# Substitutions in a nanobody against a DUF2442 protein

The starting design is a 121-residue nanobody set against a DUF2442 domain-containing protein from Gammaproteobacteria. All structures and binding outcomes here are computed, not measured.

Target sequence: MKLKCFEHLEGYRFMLTFENGEIKQADLQELIGAYVAPDALSTARINPEWECLEFNDGMVDIEPKTLYRYATAAESRQAA

Starting nanobody: EVQLVESGGGLVQAGGSLRLSCAASGRTFSISRVGWFRQAPGKERTFVARIRRSSGSTYYADSVKGRFTISRDNAKNTVYLQMNSLKPEDTAIYYCAAKDNEEYAVVYSYWGQGTQVTVSS

The two are predicted to dock like this:
């Protein structure tokens, strides 16, 4: 599983597009909020060599598989 | 449960070389990657280089590409940073750090005490 692209929405919410064509909206606050301040969310990028989502110049990074699992779990909580 | 100990720091003249070591002990099989970071006096800690434990894949900060090489010896649970063509701006405390392979790990959870590298003119 790989992350194809992302869009930063509001707060910690992101629109995530995965290589399998799935598009998931997830609030990343629980995953990264203790490590990435709101004003650092603009540092988000996909690492060109490792294809992970990074913040703070690589101090925080999320493997695509981890991100997919988190976004899927977040959908389940919101659907409940 | 993972302890990291850096070694190999010291004083060196500009243009010189040093090799840093990061020895890991404890539950080392749970480590997914190891990175080197550095902190110059009065500045924030910054990324230098990282390596995936399983594949050996590497990634470098632009400021050190071509001069620094990260490598690993999984049998010894040790990661190395070979620093060549050192410059005064490389002066910093160098930390190694390890990231757990646990689900949802997004930061380096284990850090060494740091080793001082000083590059004189």
């Amino acid at each position: 599983m790989k992350l194809k692209c992302f869009e930063h929405l509001e707060g910690y919410r992101f629109m995530l597009t995965f290589e399998n064509g799935e598009i998931k909206q997830a609030d990343l606050q629980e995953l990264i909020g203790a490590y990435v301040a709101p004003d650092a969310l603009s540092t988000a990028r996909i690492n060109p060599e490792w294809e992970c989502l990074e913040f703070n110049d690589g101090m925080v990074d999320i493997e695509p598989k981890t991100l997919y699992r988190y976004a899927t779990a977040a959908e389940s909580r919101q659907a409940a | 449960e993972v302890q990291l100990v850096e070694s190999g720091g010291g004083l060196v003249q500009a243009g010189g070389s040093l090799r840093l070591s990061c020895a890991a002990s404890g539950r080392t099989f749970s480590i997914s990657r190891v990175g080197w970071f550095r902190q110059a006096p009065g500045k924030e800690r910054t990324f230098v280089a990282r390596i995936r434990r399983s594949s050996g894949s590497t990634y470098y900060a632009d400021s050190v590409k071509g001069r620094f090489t990260i490598s690993r010896d999984n049998a010894k649970n040790t990661v190395y940073l070979q620093m060549n063509s050192l410059k005064p701006e490389d002066t910093a405390i160098y930390y190694c750090a390890a990231k757990d392979n646990e689900e949802y790990a997004v930061v380096y959870s284990y850090w060494g005490q740091g080793t001082q590298v000083t590059v004189s003119s």

Numbering runs sequentially along each chain, not by an antibody scheme. The binder's Arg33 in CDR1 and Arg50 and Arg52 in CDR2 surround the target's exposed Trp50 and pair with its acidic Glu54, Asp61 and Glu63. CDR3 lays Tyr104, Val106 and Val107 over a hydrophobic patch that includes target Leu31, Tyr35, Val60 and Ile62. Framework Phe37 and Trp111 cover target Met59.

Headings name substitutions in the binder. Each variant is compared with the reference, the best design up to that point.

## Arginine 50 to tyrosine, threonine 58 to serine, tyrosine 59 to histidine

This variant is level with the starting design by the score and is not kept. In CDR2, Tyr50 gives up the salt bridges to target Glu54 and Asp61 but hydrogen-bonds to target Trp50. Ser58 loses a backbone hydrogen bond to that tryptophan, while His59 covers less surface but hydrogen-bonds to target Asn47. The gains and losses may cancel.

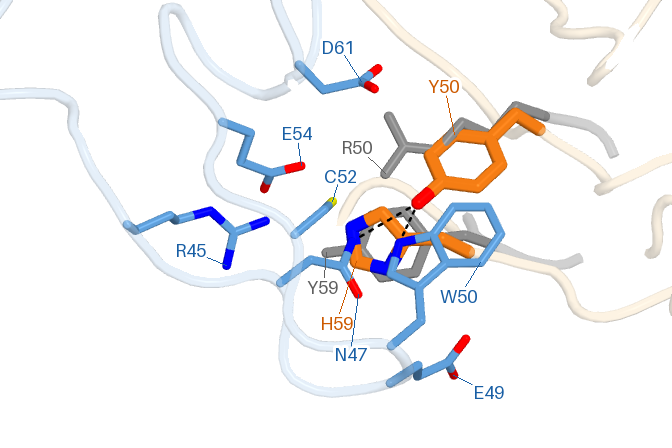
Tyrosine 59 to histidine and arginine 50 to tyrosine near target Asn47, Trp50, Glu54 and Asp61, with old side chains gray, new ones orange and target residues blue. The close-ups each come from a single predicted structure, whose polar contacts are dashed; some don't hold up in repeat predictions, and the text doesn't count them.

## Arginine 33 to lysine, serine 57 to aspartate, valine 106 to alanine

The result is inferior by the score, and no reliable binding arrangement emerges. Alanine would underfill the space Val106 occupies among target Leu31, Tyr35, Val60 and Ile62, and Asp57 adds negative charge near an acidic surface. Either could contribute, as could Lys33.

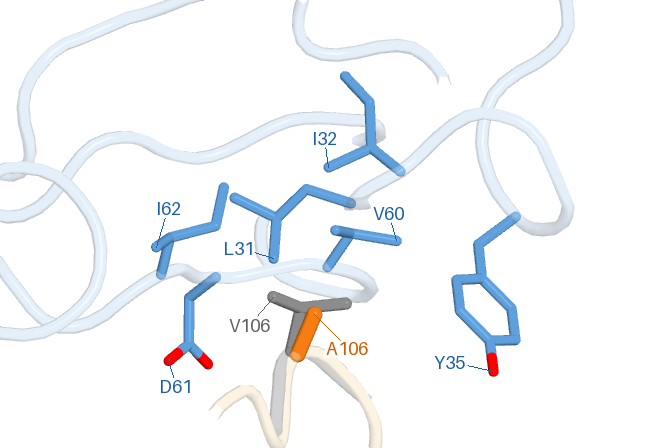
Valine 106 to alanine among target Leu31, Tyr35, Val60 and Ile62.

## Arginine 50 to methionine, lysine 99 to tyrosine, tyrosine 108 to phenylalanine

By the score this variant is inferior, and its placement is uncertain. Arg50 and CDR3's Lys99 both form salt bridges with target Asp61, so losing them together may be costly. The share of Phe108, at the edge of the interface, is unknown.

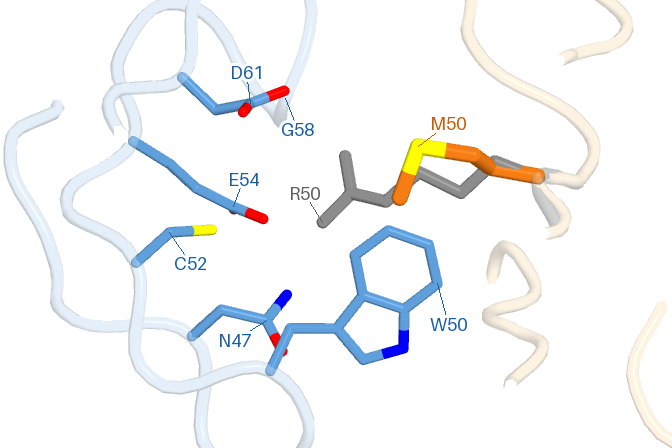
Arginine 50 to methionine, laid onto the reference pose, near target Trp50, Glu54 and Asp61.

## Lysine 99 to leucine

The score is essentially unchanged, and the reference stays. Leucine loses the salt bridge and the hydrogen bond to the backbone of target Asp61, and only grazes that residue. Lys99 appears dispensable here, perhaps because the binder's Arg33 and Arg50 still engage the aspartate.

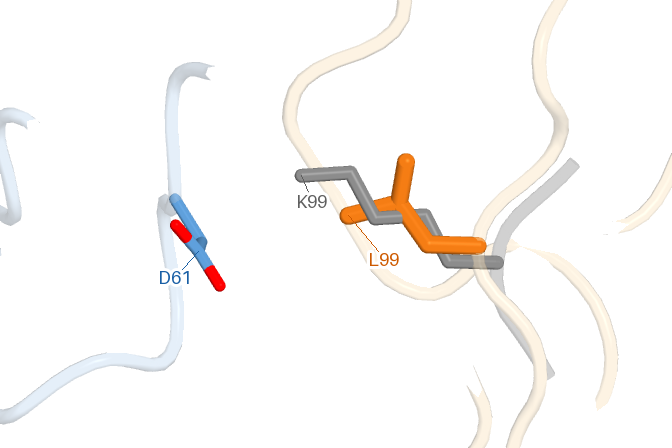
Lysine 99 to leucine beside target Asp61.

## Arginine 33 to glutamine, arginine 52 to lysine

This pair ties with the reference and is set aside. Gln33 still lies against target Trp50 and replaces two salt bridges with a hydrogen bond to Asp61. Lys52 keeps the arginine's contacts with target Trp50 and Glu63, and the binder's Ser57 gains a hydrogen bond to the tryptophan.

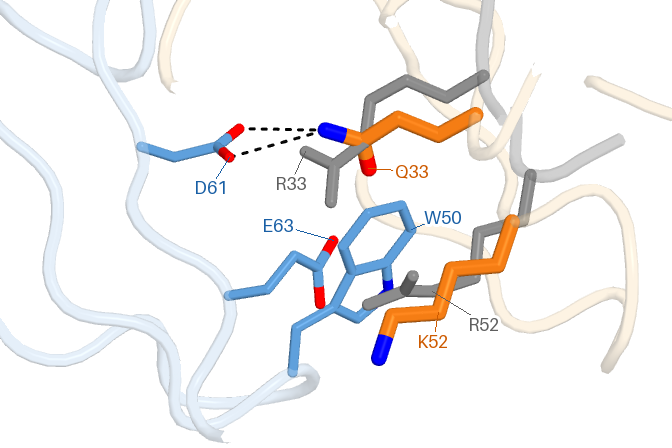
Arginine 33 to glutamine and arginine 52 to lysine around target Trp50, Asp61 and Glu63.

## Arginine 33 to tyrosine, arginine 50 to serine, lysine 99 to leucine

The variant is inferior by the score and finds no dependable pose. All three positive partners of target Asp61 disappear at once. Each position has tolerated an uncharged residue in another variant, so the combined loss is a plausible cause, though Tyr33 or Ser50 may simply fit poorly.

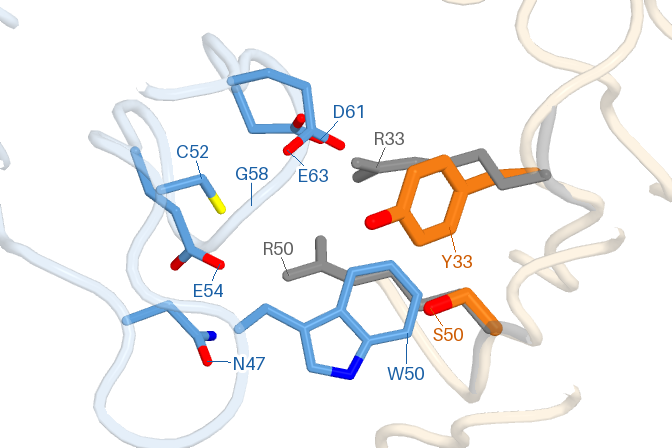
Arginine 33 to tyrosine and arginine 50 to serine, laid onto the reference pose, near target Trp50, Glu54, Asp61 and Glu63.

## Arginine 50 to lysine, glutamate 103 to leucine

Superior by the score, this variant becomes the reference. Lys50 preserves the contact with target Trp50 and both salt bridges. In CDR3, Glu103 only brushed target Arg69, whereas Leu103 rests against Thr66 and Arg69 on a target helix and makes a backbone hydrogen bond to Thr66. The new contacts point to the leucine, but the two substitutions are not separated.

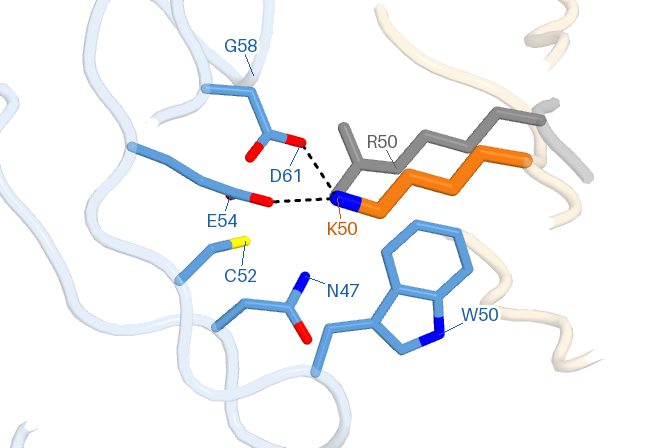
Arginine 50 to lysine near target Trp50, Glu54 and Asp61.

## Arginine 52 to lysine

The score shows no real difference, so Arg52 stays. Lysine remains against target Trp50 but loses the salt bridge to Glu63, while the binder's Ser57 again gains a hydrogen bond to the tryptophan. That salt bridge seems replaceable.

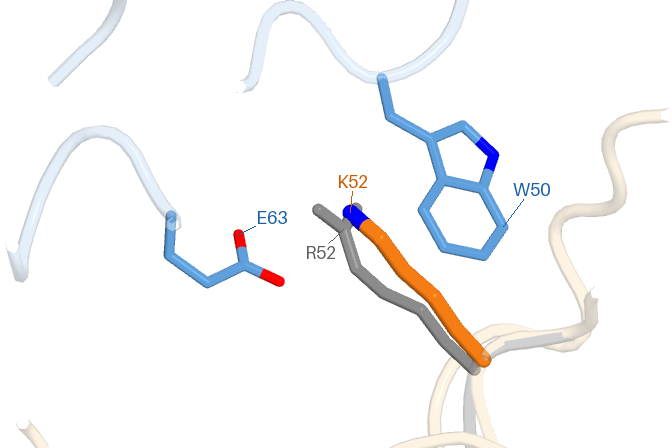
Arginine 52 to lysine beside target Trp50 and Glu63.

## Arginine 52 to methionine, valine 106 to tyrosine

This variant is far inferior by the score, with no trustworthy placement. Val106 sits in the hydrophobic patch, its backbone hydrogen-bonded to that of target Asp61, and a bulky ring could pry the two chains apart. Met52 also removes a charge near target Glu63, so the cause is not isolated.

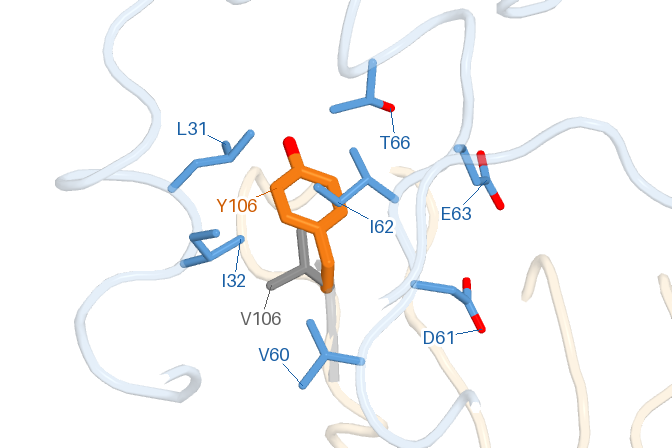
Valine 106 to tyrosine near target Leu31, Val60, Asp61 and Ile62.

## Tyrosine 108 to threonine

On its own, this substitution is far inferior by the score and leaves the pose unresolved. Tyr108 makes only glancing contact with target Gly58, Met59 and Asp61, which does not explain so large a drop. Its ring may support the shape of CDR3.

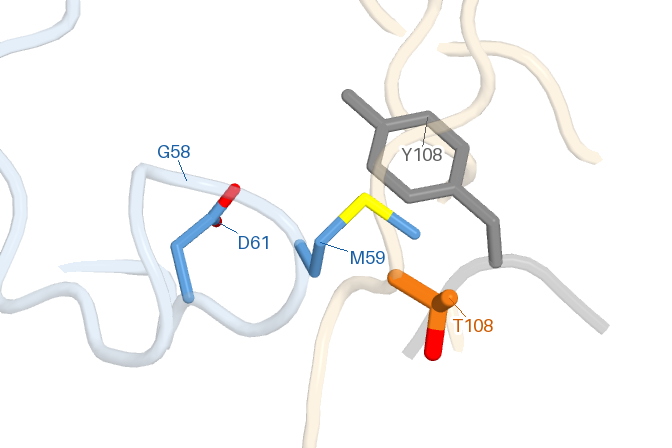
Tyrosine 108 to threonine near target Gly58, Met59 and Asp61.

## Arginine 52 to lysine, tyrosine 108 to phenylalanine

The variant is comparable to the reference and is not adopted. Lys52 behaves as it does alone, and Phe108 stays lightly against target Gly58 and Met59. The binder's Lys99 loses its polar bonds to target Asp61 but still touches it. Position 108 seems to need its ring more than its hydroxyl.

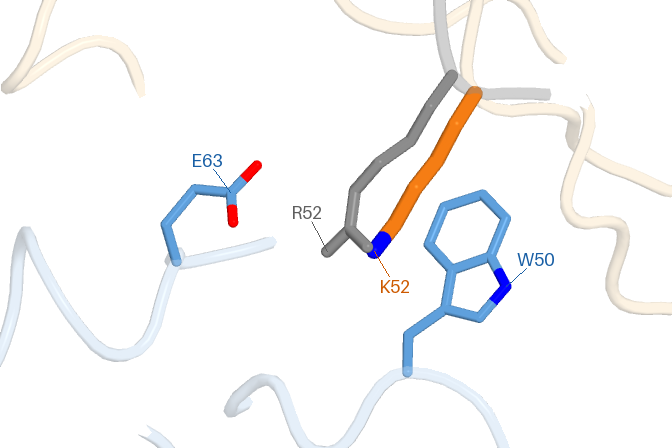
Arginine 52 to lysine beside target Trp50 and Glu63.

## Arginine 52 to lysine, leucine 103 to aspartate

The score ranks this pair as inferior. Asp103 gains a salt bridge to target Arg69 but loses leucine's close fit and the backbone hydrogen bond to Thr66. Since Lys52 alone is neutral, the aspartate is the likely cause: an exposed ion pair seems worth less here than nonpolar contact.

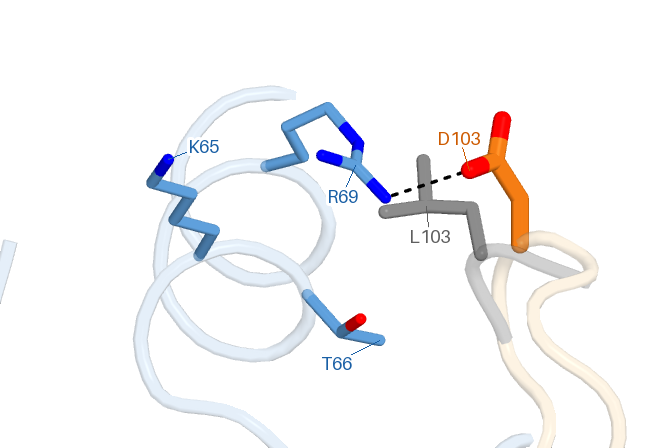
Leucine 103 to aspartate beside target Lys65, Thr66 and Arg69.

## Serine 32 to aspartate, arginine 33 to glutamine, arginine 52 to lysine

This variant is superior by the score, and all three substitutions carry forward. Gln33 trades its salt bridges for a hydrogen bond to target Asp61, Lys52 loses its bridge to Glu63, and both stay against target Trp50. Position 32 in CDR1 has no stable target contact before or after. The contacts do not explain the gain. Gln33 with Lys52 was neutral earlier, so Asp32 or the changed background may matter.

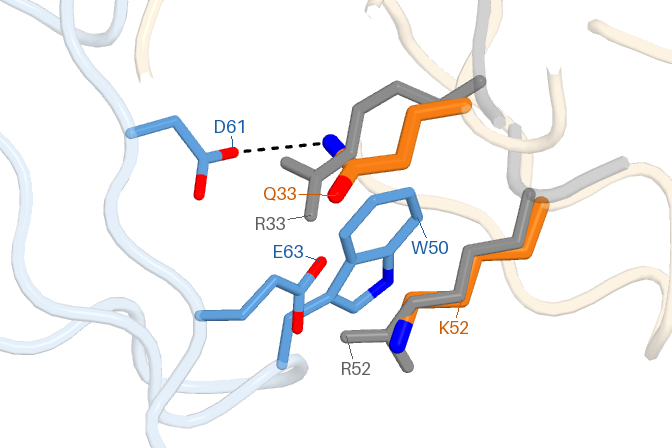
Arginine 33 to glutamine and arginine 52 to lysine around target Trp50, Asp61 and Glu63.

## Tyrosine 59 to lysine, tyrosine 108 to tryptophan

The outcome is far inferior by the score, and no pose is credible. The binder's Tyr59 spreads across the target from Asn47 to Trp50, a flat contact that flexible lysine would struggle to reproduce. Tryptophan may also be too large for position 108.

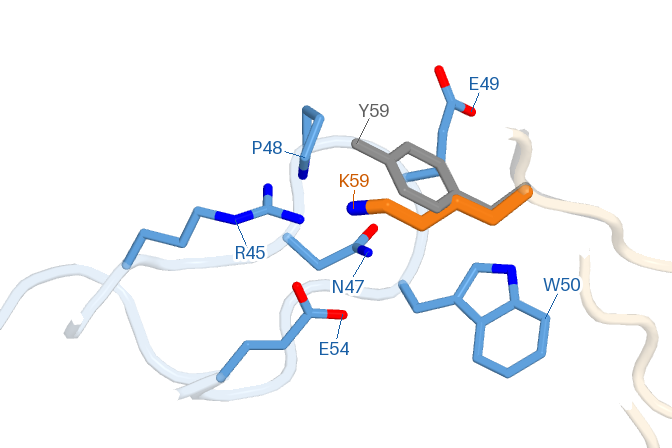
Tyrosine 59 to lysine, laid onto the reference pose, near target Asn47, Pro48, Glu49 and Trp50.

## Isoleucine 51 to leucine, valine 107 to tyrosine, tyrosine 108 to phenylalanine

By the score, this variant is far inferior. The contacts give no clear reason: Leu51 still skims target Trp50, Tyr107 meets Tyr35 as valine did, and Phe108 remains peripheral. Phe108 was tolerated before, which casts suspicion on the other two.

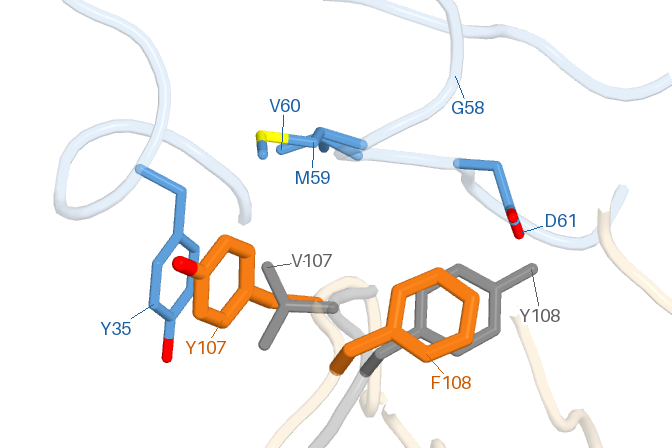
Valine 107 to tyrosine and tyrosine 108 to phenylalanine near target Tyr35, Gly58 and Met59.

## Serine 57 to methionine

This single substitution is superior by the score and gives a new reference. In CDR2, serine's hydrogen bond to target Trp50 gives way to methionine lying against the tryptophan. A flexible, nonpolar side chain probably buries more of the exposed ring.

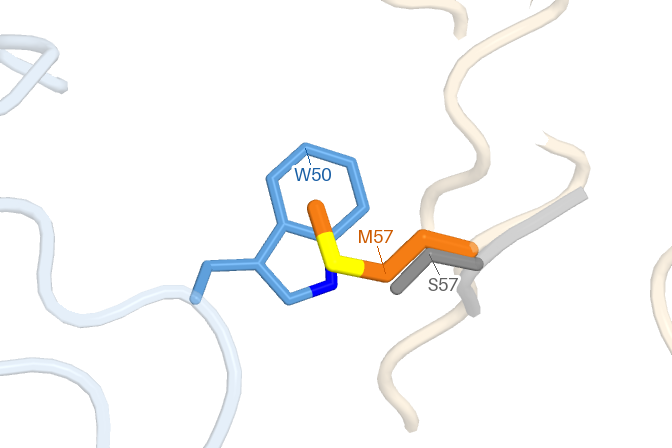
Serine 57 to methionine against target Trp50.

## Glutamine 33 to arginine

Restoring the arginine is far inferior by the score, so Gln33 stays. Arg33 keeps contact with target Trp50 and regains salt bridges to Asp61 and Glu63, so the contacts do not account for the drop. The starting design accommodates arginine here, which suggests that the preference depends on the substitutions made since.

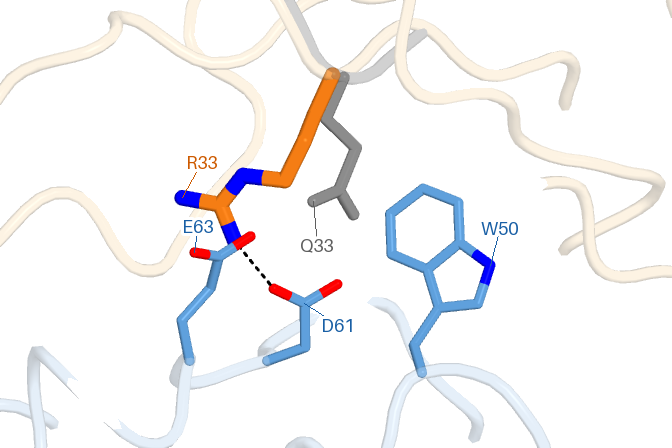
Glutamine 33 to arginine near target Trp50, Asp61 and Glu63.

## The final design and what the target favors

The best design is the variant that introduces Met57, and it also carries Asp32, Gln33, Lys50, Lys52 and Leu103. It is far superior to the start by the score, with a confidently predicted interface.

Final nanobody: EVQLVESGGGLVQAGGSLRLSCAASGRTFSIDQVGWFRQAPGKERTFVAKIKRSSGMTYYADSVKGRFTISRDNAKNTVYLQMNSLKPEDTAIYYCAAKDNELYAVVYSYWGQGTQVTVSS

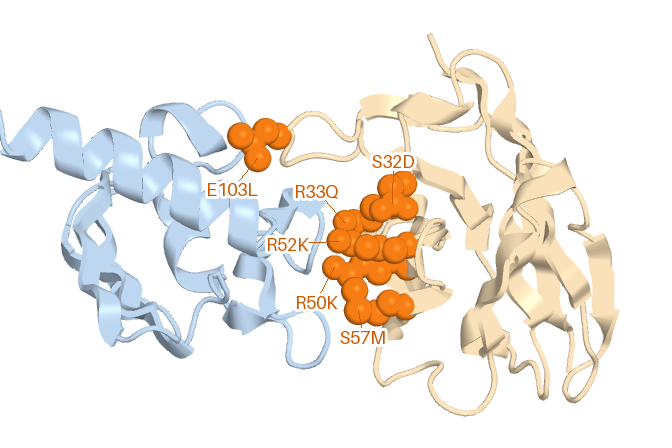
The final complex, target pale blue and binder pale orange, with side chains that differ from the start as orange spheres.

The predictions favor enclosing target Trp50 with long or aromatic side chains, here the binder's Gln33, Lys50, Lys52, Met57 and Tyr59. In the final model, Lys50, Lys52 and Lys99 also pair with the target's acidic Glu54, Asp61 and Glu63. Individual salt bridges appear expendable, but variants that strip several charged partners from Asp61 fare poorly. More charge is no sure gain either, since glutamine is strongly preferred to arginine at binder position 33 in the final setting.

In CDR3, the predictions favor nonpolar Leu103 against the target helix and a tyrosine or phenylalanine ring at 108. Tyr104, Val106 and Val107 cover the hydrophobic patch, with framework Phe37 and Trp111 over target Met59. They disfavor aspartate at binder position 103 and threonine at 108. Resizing either valine or putting lysine at binder position 59 also looks risky, though that evidence comes only from combined substitutions.